# Mutating a nanobody against an iron-sulfur cluster assembly accessory protein

The target is an iron-sulfur cluster assembly accessory protein from a Gammaproteobacteria bacterium.

Target sequence: MLTITADAAAFIRQSAEQGNAQGLSLRVAAQRKESGEIEYAIGFDEATDDDIEFKTADVKVIVSPVYADLLQNCVMDYAEITPGERRIIFMNPNDPAYVPPTNVSGDVPQK

Starting nanobody, numbered sequentially: EVQLVESGGGLVQAGGSLRLSCAASGSISSISARRWYRQAPGKQRELVASISFSGSTKYVDSVKGRFTISRDNAENTLYLQMNSLKPEDTAVYYCWDSPMGSILGTYWGQGTQVTVSS

Backbone model:
Amino acid sequence: MLTITADAAAFIRQSAEQGNAQGLSLRVAAQRKESGEIEYAIGFDEATDDDIEFKTADVKVIVSPVYADLLQNCVMDYAEITPGERRIIFMNPNDPAYVPPTNVSGDVPQK
Amino acid sequence: EVQLVESGGGLVQAGGSLRLSCAASGSISSISARRWYRQAPGKQRELVASISFSGSTKYVDSVKGRFTISRDNAENTLYLQMNSLKPEDTAVYYCWDSPMGSILGTYWGQGTQVTVSS
């Protein structure tokens, strides 16, 4: 199951309020590239009958069953990539580009 | 920051057609809903049409069969084809967008006036 940190959830709710997207769900999509790495996309969307719908950190989330396995045990965070720049990142054990943290603060966050 | 610019509005006789366009600066997430809204004088802004990630469309009952929403992701453009226009369709039309980028956001355009004369 995909989970969302408190920082990411706050950013998502703020974005929804600023954009008048309250009532929409956060769509999270994933696709495995030819390299074996996972490409992610996010946006506010309406659920369809085929979507898997759930709530995490008080955010309504939708994913397609086609790629839901790629997001198993994935954590979505909102983190500083460079000084002064934060973005949504995915800490995903299913992604070969992901290096789990071991007490290191200098790692470059994965997409 | 994303800027949305609507175009294609104008004055048209009842029964006529218009095609609205909404150009966006920057990348547009193909996994997000995109929408057209309208606001007539003295009324609340209302949803006209929506297109989801899966390509599903929804329309307010008053425009079903007359209006068609579509999108061109390569050109970052949202369209509304409006046929069989009625005086009741007179309003300012706004596009609504949820662009993908380094921030997750949703935005409104400045609006384009559509006036349908009887």

All structures and effects on binding described here are computed predictions, not laboratory measurements.

## 1. p.Gly105Pro + p.Thr106Val

In the binder's CDR3, Gly105 has no lasting target contact, and Thr106 rests on target Gly19. Does p.Gly105Pro + p.Thr106Val improve predicted affinity over the starting design, our first baseline?

Result: No, predicted affinity drops. The mutant cannot be placed reliably on the target. Proline may restrict a backbone that needs glycine's freedom or a less rigid residue, but neither mutation is tested alone.

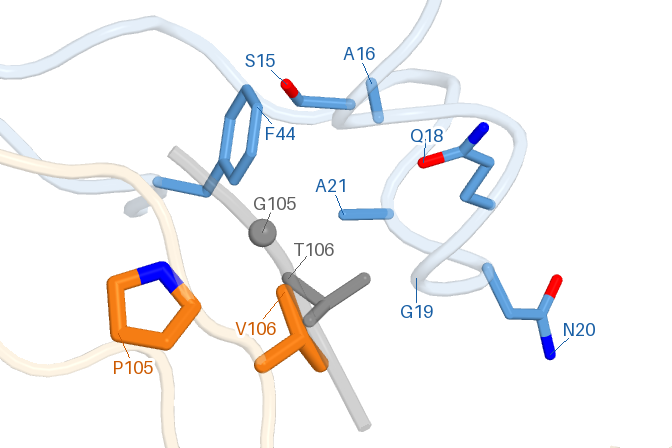
Binder p.Gly105Pro + p.Thr106Val near target Ser15, Gly19 and Phe44, with old side chains gray, new ones orange and target residues blue. These views use one predicted model apiece and draw its polar contacts as dashes; some don't hold up in repeat predictions, and the text doesn't count them.

## 2. p.Ser52Arg

Binder Ser52, in CDR2, only grazes target Asp45. Is p.Ser52Arg predicted to bind better than the baseline, worse, or the same?

Result: Better, and it becomes the baseline. Arg52 lies against target Glu46 and forms a salt bridge, which probably explains the gain. Elsewhere, binder Met100 and Leu104 gain contacts while Ile31 loses some.

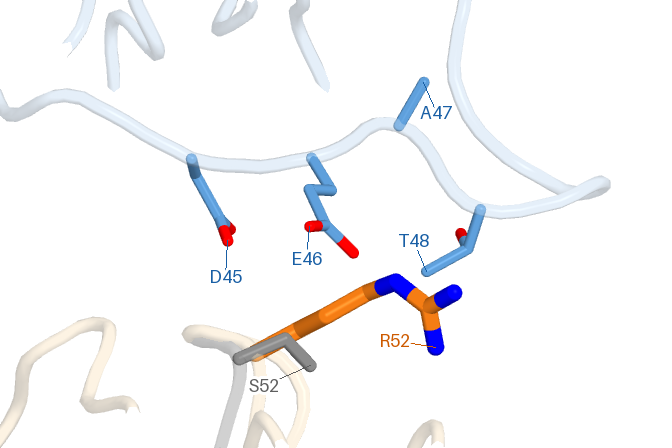
Binder p.Ser52Arg beside target Asp45, Glu46, Ala47 and Thr48.

## 3. p.Ser50Asn + p.Ser98Pro

Binder Ser50 (CDR2) brushes target Glu46, while Ser98 (CDR3) rests on target Phe44 and hydrogen-bonds to its backbone. With p.Ser50Asn + p.Ser98Pro, would modelled binding get stronger?

Result: No, it is predicted to weaken greatly, with no dependable binding arrangement. Proline cannot donate serine's hydrogen bond, a plausible cause, although Asn50 may contribute.

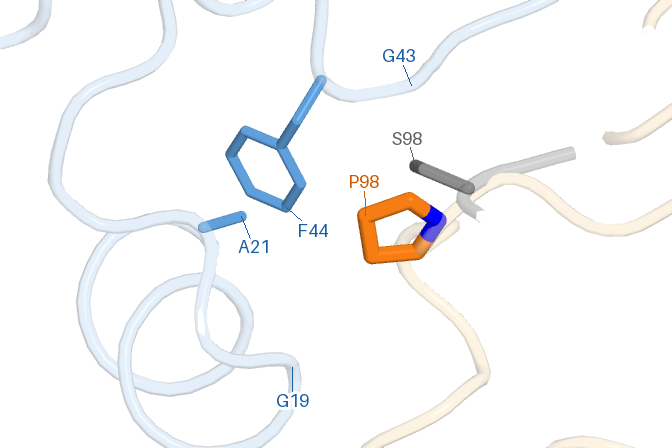
Binder p.Ser98Pro near target Gly43 and Phe44.

## 4. p.Gly101Asn

Binder Gly101, in CDR3, shares a backbone-to-backbone hydrogen bond with target Ile42. Does p.Gly101Asn improve computed affinity?

Result: No, computed affinity drops. Asn101 keeps the same bond, so the contacts do not explain the loss.

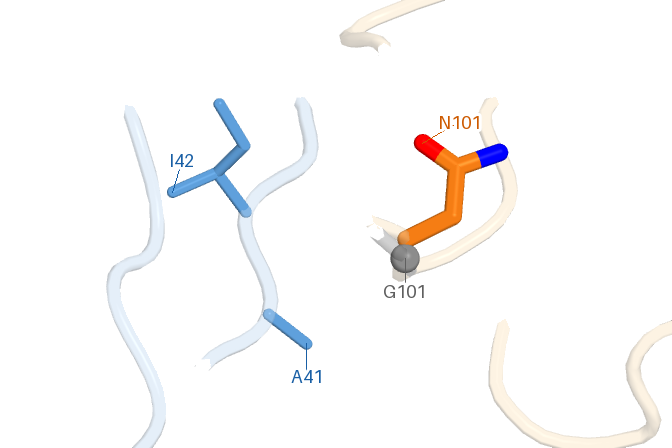
Binder p.Gly101Asn beside target Ala41 and Ile42.

## 5. p.Ser98Asn + p.Thr106Val

Binder Ser98 bonds to the backbone of target Phe44, and Thr106 touches target Gly19 and Phe44. How does p.Ser98Asn + p.Thr106Val compare with the baseline in predicted binding?

Result: Far worse. No trustworthy complex emerges. Asparagine may be too large for serine's place against the target backbone, though this pair cannot separate the two effects.

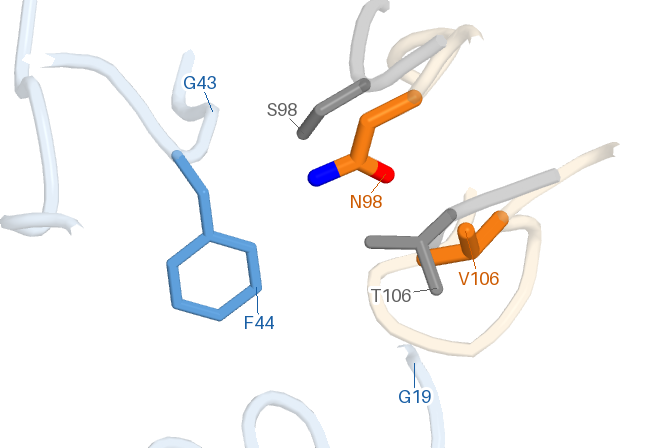
Binder p.Ser98Asn + p.Thr106Val near target Gly19, Gly43 and Phe44.

## 6. p.Gly105Lys + p.Thr106Val

Binder Gly105 still lacks a steady partner, and Thr106 sits against target Gly19 and Phe44. If the binder carried p.Gly105Lys + p.Thr106Val, would predicted binding strengthen?

Result: Yes, it is predicted to strengthen, and both mutations join the baseline. Lys105 skims target Ser15, and Val106 keeps threonine's contacts. Swapping a hydroxyl for a methyl may suit the nonpolar Phe44 ring. Neither mutation earns sole credit, but the earlier losses with Val106 now seem likelier to stem from its companions.

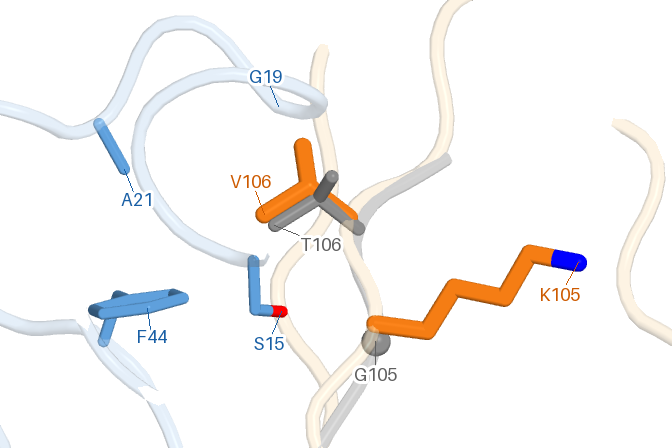
Binder p.Gly105Lys + p.Thr106Val near target Ser15, Gly19 and Phe44.

## 7. p.Lys58Asp

Binder Lys58, in CDR2, makes only marginal contact with target Glu46. Does p.Lys58Asp raise expected affinity?

Result: No, expected affinity is about steady, and the baseline keeps lysine. Asp58 puts a negative charge near Glu46, apparently at a position too peripheral for the repulsion to matter much.

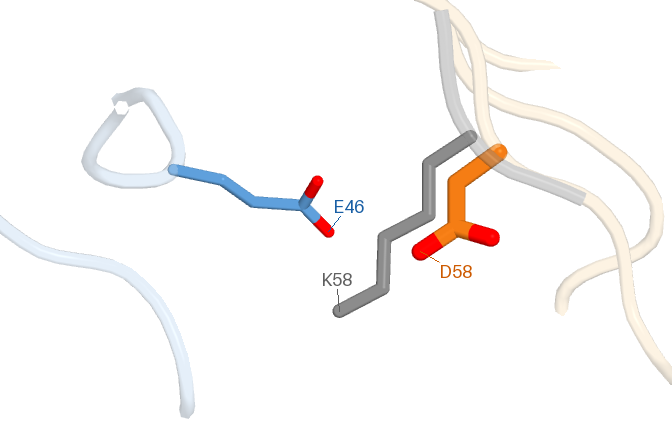
Binder p.Lys58Asp beside target Glu46.

## 8. p.Arg52Trp + p.Ile103Val

Binder Arg52 salt-bridges target Glu46 and bonds to the backbone of target Ala47, while Ile103 (CDR3) grazes target Ile42. Is p.Arg52Trp + p.Ile103Val better, worse or the same in modelled binding?

Result: Far worse. Trp52 touches target Leu24 and hydrogen-bonds to Glu46, but the salt bridge and Ala47 bond vanish, as does a bond from binder Ser50 to Glu46. Val103 still grazes Ile42, so losing arginine is the likelier cause.

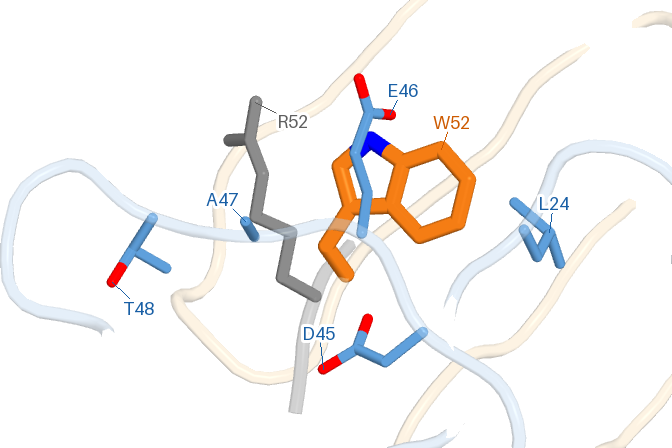
Binder p.Arg52Trp near target Leu24, Glu46 and Ala47.

## 9. p.Ser54Lys + p.Gly101Trp

Binder Ser54 (CDR2) lightly touches target Asp45 and Thr48, and Gly101 pairs with the backbone of target Ile42. Would p.Ser54Lys + p.Gly101Trp strengthen computed binding?

Result: No, computed binding weakens. Lys54 forms salt bridges with target Asp50 and Asp51 but approaches the positive target Arg27. Trp101 keeps the backbone bond, while binder Ser50 loses its bond to target Glu46. Repulsion, that lost bond or tryptophan's bulk may outweigh the new bridges.

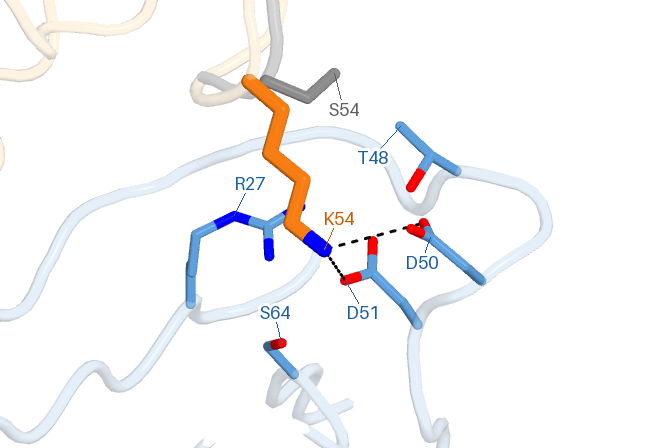
Binder p.Ser54Lys near target Arg27, Asp50 and Asp51.

## 10. p.Leu104Asn

Binder Leu104, in CDR3, nestles among target Phe11, Ile12, Ser15, Leu26, Ile42, Gly43 and Phe44, its backbone bonding to Ser15. Does p.Leu104Asn improve predicted affinity?

Result: No, predicted affinity drops sharply, and the binder finds no convincing position. Asparagine is near leucine in size, so the likely problem is burying a polar amide in a largely hydrophobic pocket.

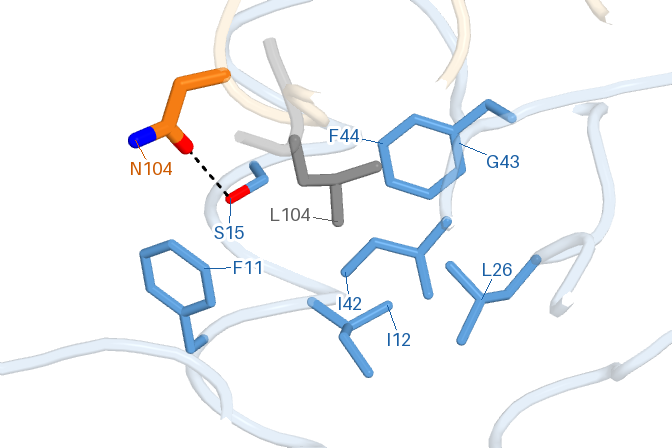
Binder p.Leu104Asn among target Phe11, Ile12, Leu26, Ile42 and Phe44.

## 11. p.Arg52Lys + p.Leu104Ile

Binder Arg52 holds target Glu46 and Ala47, and Leu104 fills the target's hydrophobic pocket. Is p.Arg52Lys + p.Leu104Ile expected to bind better, worse or the same?

Result: Far worse. Lys52 keeps the Ala47 bond but not the salt bridge, and Ile104 loses target Ser15 and Gly43. Binder Phe53 also loses its backbone bond to target Asp45, though binder Tyr37 and Trp108 gain contacts. At one or both sites, shape seems to matter beyond charge or hydrophobicity.

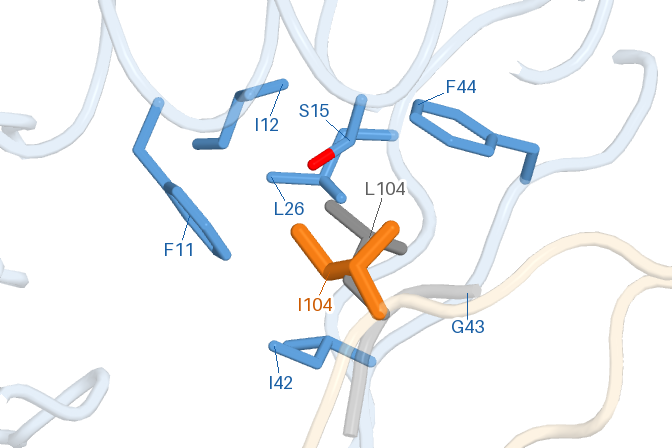
Binder p.Leu104Ile among target Phe11, Ser15, Leu26 and Phe44.

## 12. p.Ser98Leu

Binder Ser98 tucks against target Phe44 and bonds to its backbone. With p.Ser98Leu, would modelled binding get stronger?

Result: No, modelled binding weakens greatly. Leu98 touches target Gly43 instead, and nearby contacts shift, with binder Ile31 replacing Met100 on target Arg27 and Ala41. This single mutation suggests that position 98 needs a small hydrogen-bond donor, consistent with the proline and asparagine mutants.

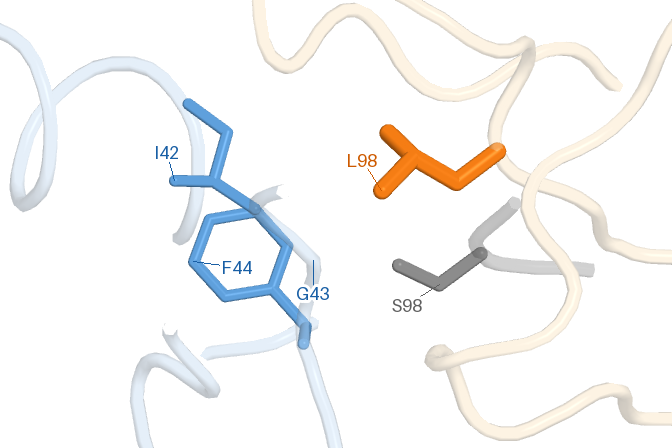
Binder p.Ser98Leu beside target Ile42, Gly43 and Phe44.

## 13. p.Pro99Ala + p.Leu104Asn

Binder Pro99 (CDR3) skims target Ile42 and Gly43, and Leu104 occupies the pocket. Does p.Pro99Ala + p.Leu104Asn raise computed affinity?

Result: No, computed affinity falls steeply, leaving the binder's placement uncertain. Asn104 does this alone, so the polar residue probably suffices, and Ala99 offers no rescue.

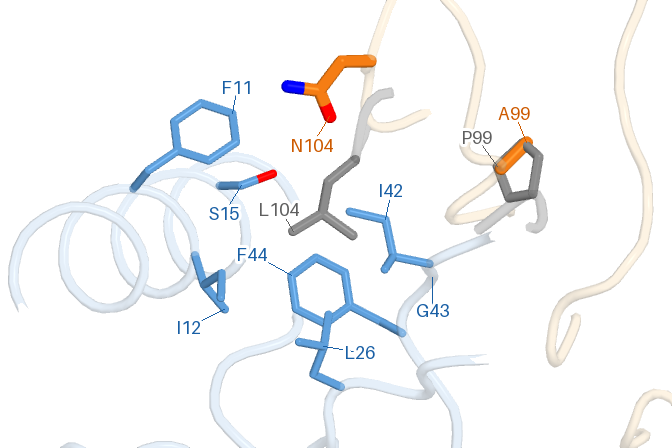
Binder p.Pro99Ala + p.Leu104Asn, overlaid on the baseline's pose, near target Phe11, Ile42 and Phe44.

## 14. p.Arg35Asn + p.Ser50Thr

Binder Arg35 (CDR1) leans on target Leu24 and salt-bridges target Glu46, to which binder Ser50 hydrogen-bonds. How does p.Arg35Asn + p.Ser50Thr compare with the baseline in predicted binding?

Result: Far worse, with no reliable complex to inspect. Short, neutral asparagine cannot replace the salt bridge, which may explain the loss, although Thr50 could share responsibility.

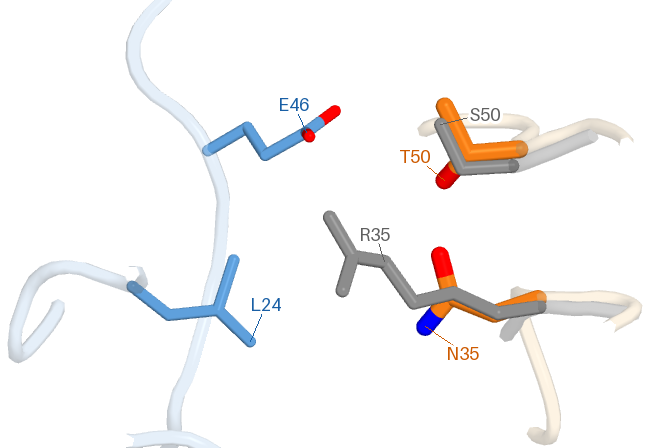
Binder p.Arg35Asn + p.Ser50Thr, overlaid on the baseline's pose, near target Leu24 and Glu46.

## 15. p.Ser50Thr + p.Arg52Gln

Binder Ser50 and Arg52 engage target Glu46 by hydrogen bond and salt bridge, respectively. Would p.Ser50Thr + p.Arg52Gln strengthen expected binding?

Result: No, expected binding is much weaker. Thr50 scarcely reaches Glu46, and Gln52 hydrogen-bonds to it but loses the salt bridge and the bond to target Ala47. Together they probably loosen the hold on this glutamate.

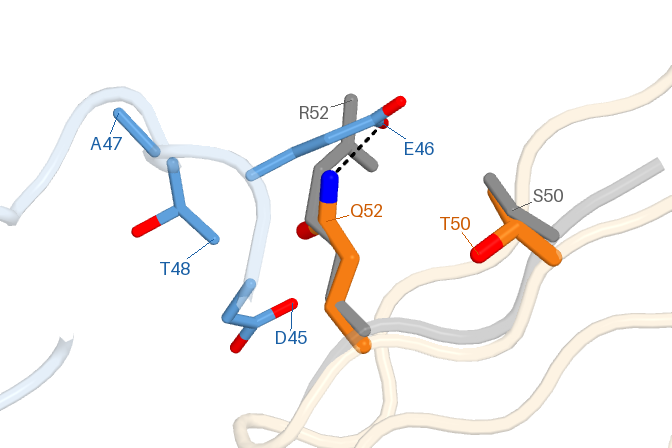
Binder p.Ser50Thr + p.Arg52Gln beside target Glu46 and Ala47.

## 16. p.Ile31Ser + p.Gly101Asn

Binder Ile31 (CDR1) has no persistent contact in this baseline, and Gly101 bonds to the backbone of target Ile42. Does p.Ile31Ser + p.Gly101Asn improve predicted affinity?

Result: Yes, predicted affinity improves, and both mutations enter the baseline. Neither position changes its contacts, but binder Ser32 now meets target Gly43 and bonds to the Phe44 backbone, while binder Met100 leaves Gly43. Asn101 alone is harmful in an earlier baseline, so the smaller Ser31 may help CDR1 settle, though its effect is not isolated.

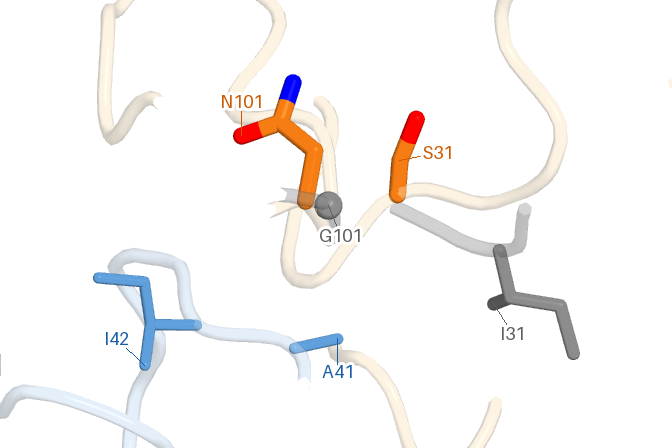
Binder p.Ile31Ser + p.Gly101Asn with target Ala41 and Ile42.

## 17. p.Trp96Asn + p.Asn101Glu

Binder Trp96 (CDR3) lies on target Leu24 and bonds to the backbone of target Gly19, while Asn101 pairs with target Ile42. Is p.Trp96Asn + p.Asn101Glu better, worse or the same in computed binding?

Result: Far worse. Glu101 retains the backbone bond, but Asn96 makes no stable contact. Binder Ser32 and Ala33 lose contacts, while Arg35 and Trp108 gain bonds to the target backbone. Removing the large ring is the likelier cause.

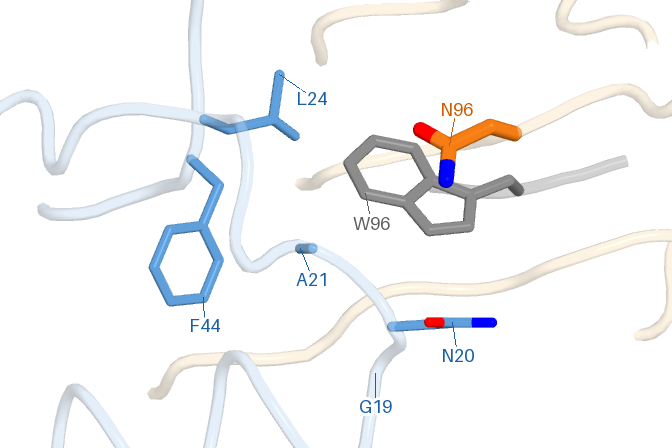
Binder p.Trp96Asn near target Gly19 and Leu24.

## 18. p.Trp96His

Binder Trp96 spans target Gly19 and Leu24. If the binder carried p.Trp96His, would modelled binding strengthen?

Result: No, modelled binding weakens greatly. His96 only brushes Gly19. Binder Ser32 and Leu104 lose hydrogen bonds, and new ones from Arg35 and Trp108 do not compensate. Histidine, though aromatic and able to donate a hydrogen bond, seems too small here.

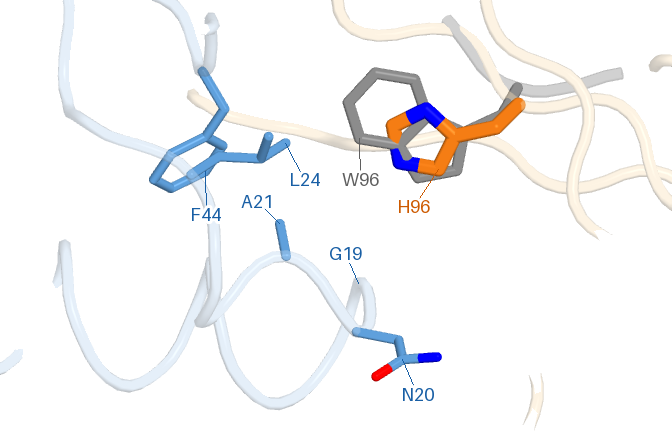
Binder p.Trp96His near target Gly19, Ala21 and Leu24.

## 19. p.Ser98Arg + p.Pro99Lys

Binder Ser98 bonds to the backbone of target Phe44, and Pro99 grazes target Ile42 and Gly43. Does p.Ser98Arg + p.Pro99Lys improve expected affinity?

Result: No, expected affinity drops sharply, and no credible binding mode appears. Arginine probably overfills serine's space, and losing proline may also loosen the loop.

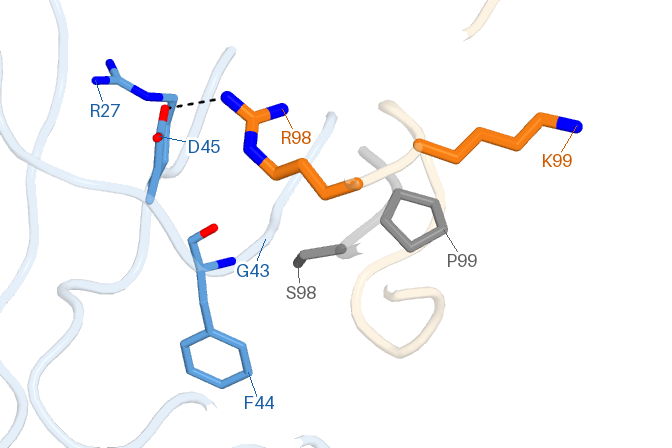
Binder p.Ser98Arg + p.Pro99Lys near target Arg27, Gly43, Phe44 and Asp45.

## The final design and what this target wants

The overall best is mutant 16, carrying p.Ile31Ser + p.Ser52Arg + p.Gly101Asn + p.Gly105Lys + p.Thr106Val. It is predicted to bind far better than the start, with a confidently modelled interface.

Final sequence: EVQLVESGGGLVQAGGSLRLSCAASGSISSSSARRWYRQAPGKQRELVASIRFSGSTKYVDSVKGRFTISRDNAENTLYLQMNSLKPEDTAVYYCWDSPMNSILKVYWGQGTQVTVSS

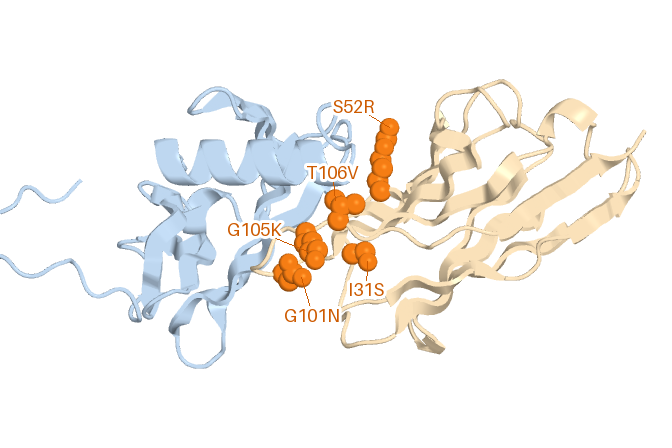
The final complex, target pale blue and binder pale orange, with side chains that differ from the start as orange spheres.

In the binder's CDR3, the predictions favor leucine at 104 for the hydrophobic pocket, tryptophan at 96 to span target Gly19 and Leu24, and a small serine at 98 for the target's Phe44 backbone. Around target Glu46, they favor binder arginines at 35 and 52, alongside Ser50. Binder Lys105 with Val106, and Ser31 with Asn101, are supported only as pairs, while position 58 tolerates charge reversal.

The predictions argue against a polar residue at 104, a smaller one at 96, bulk or proline at 98, and giving up either arginine. Even conservative swaps and added salt bridges can accompany weaker predicted binding when existing contacts are lost.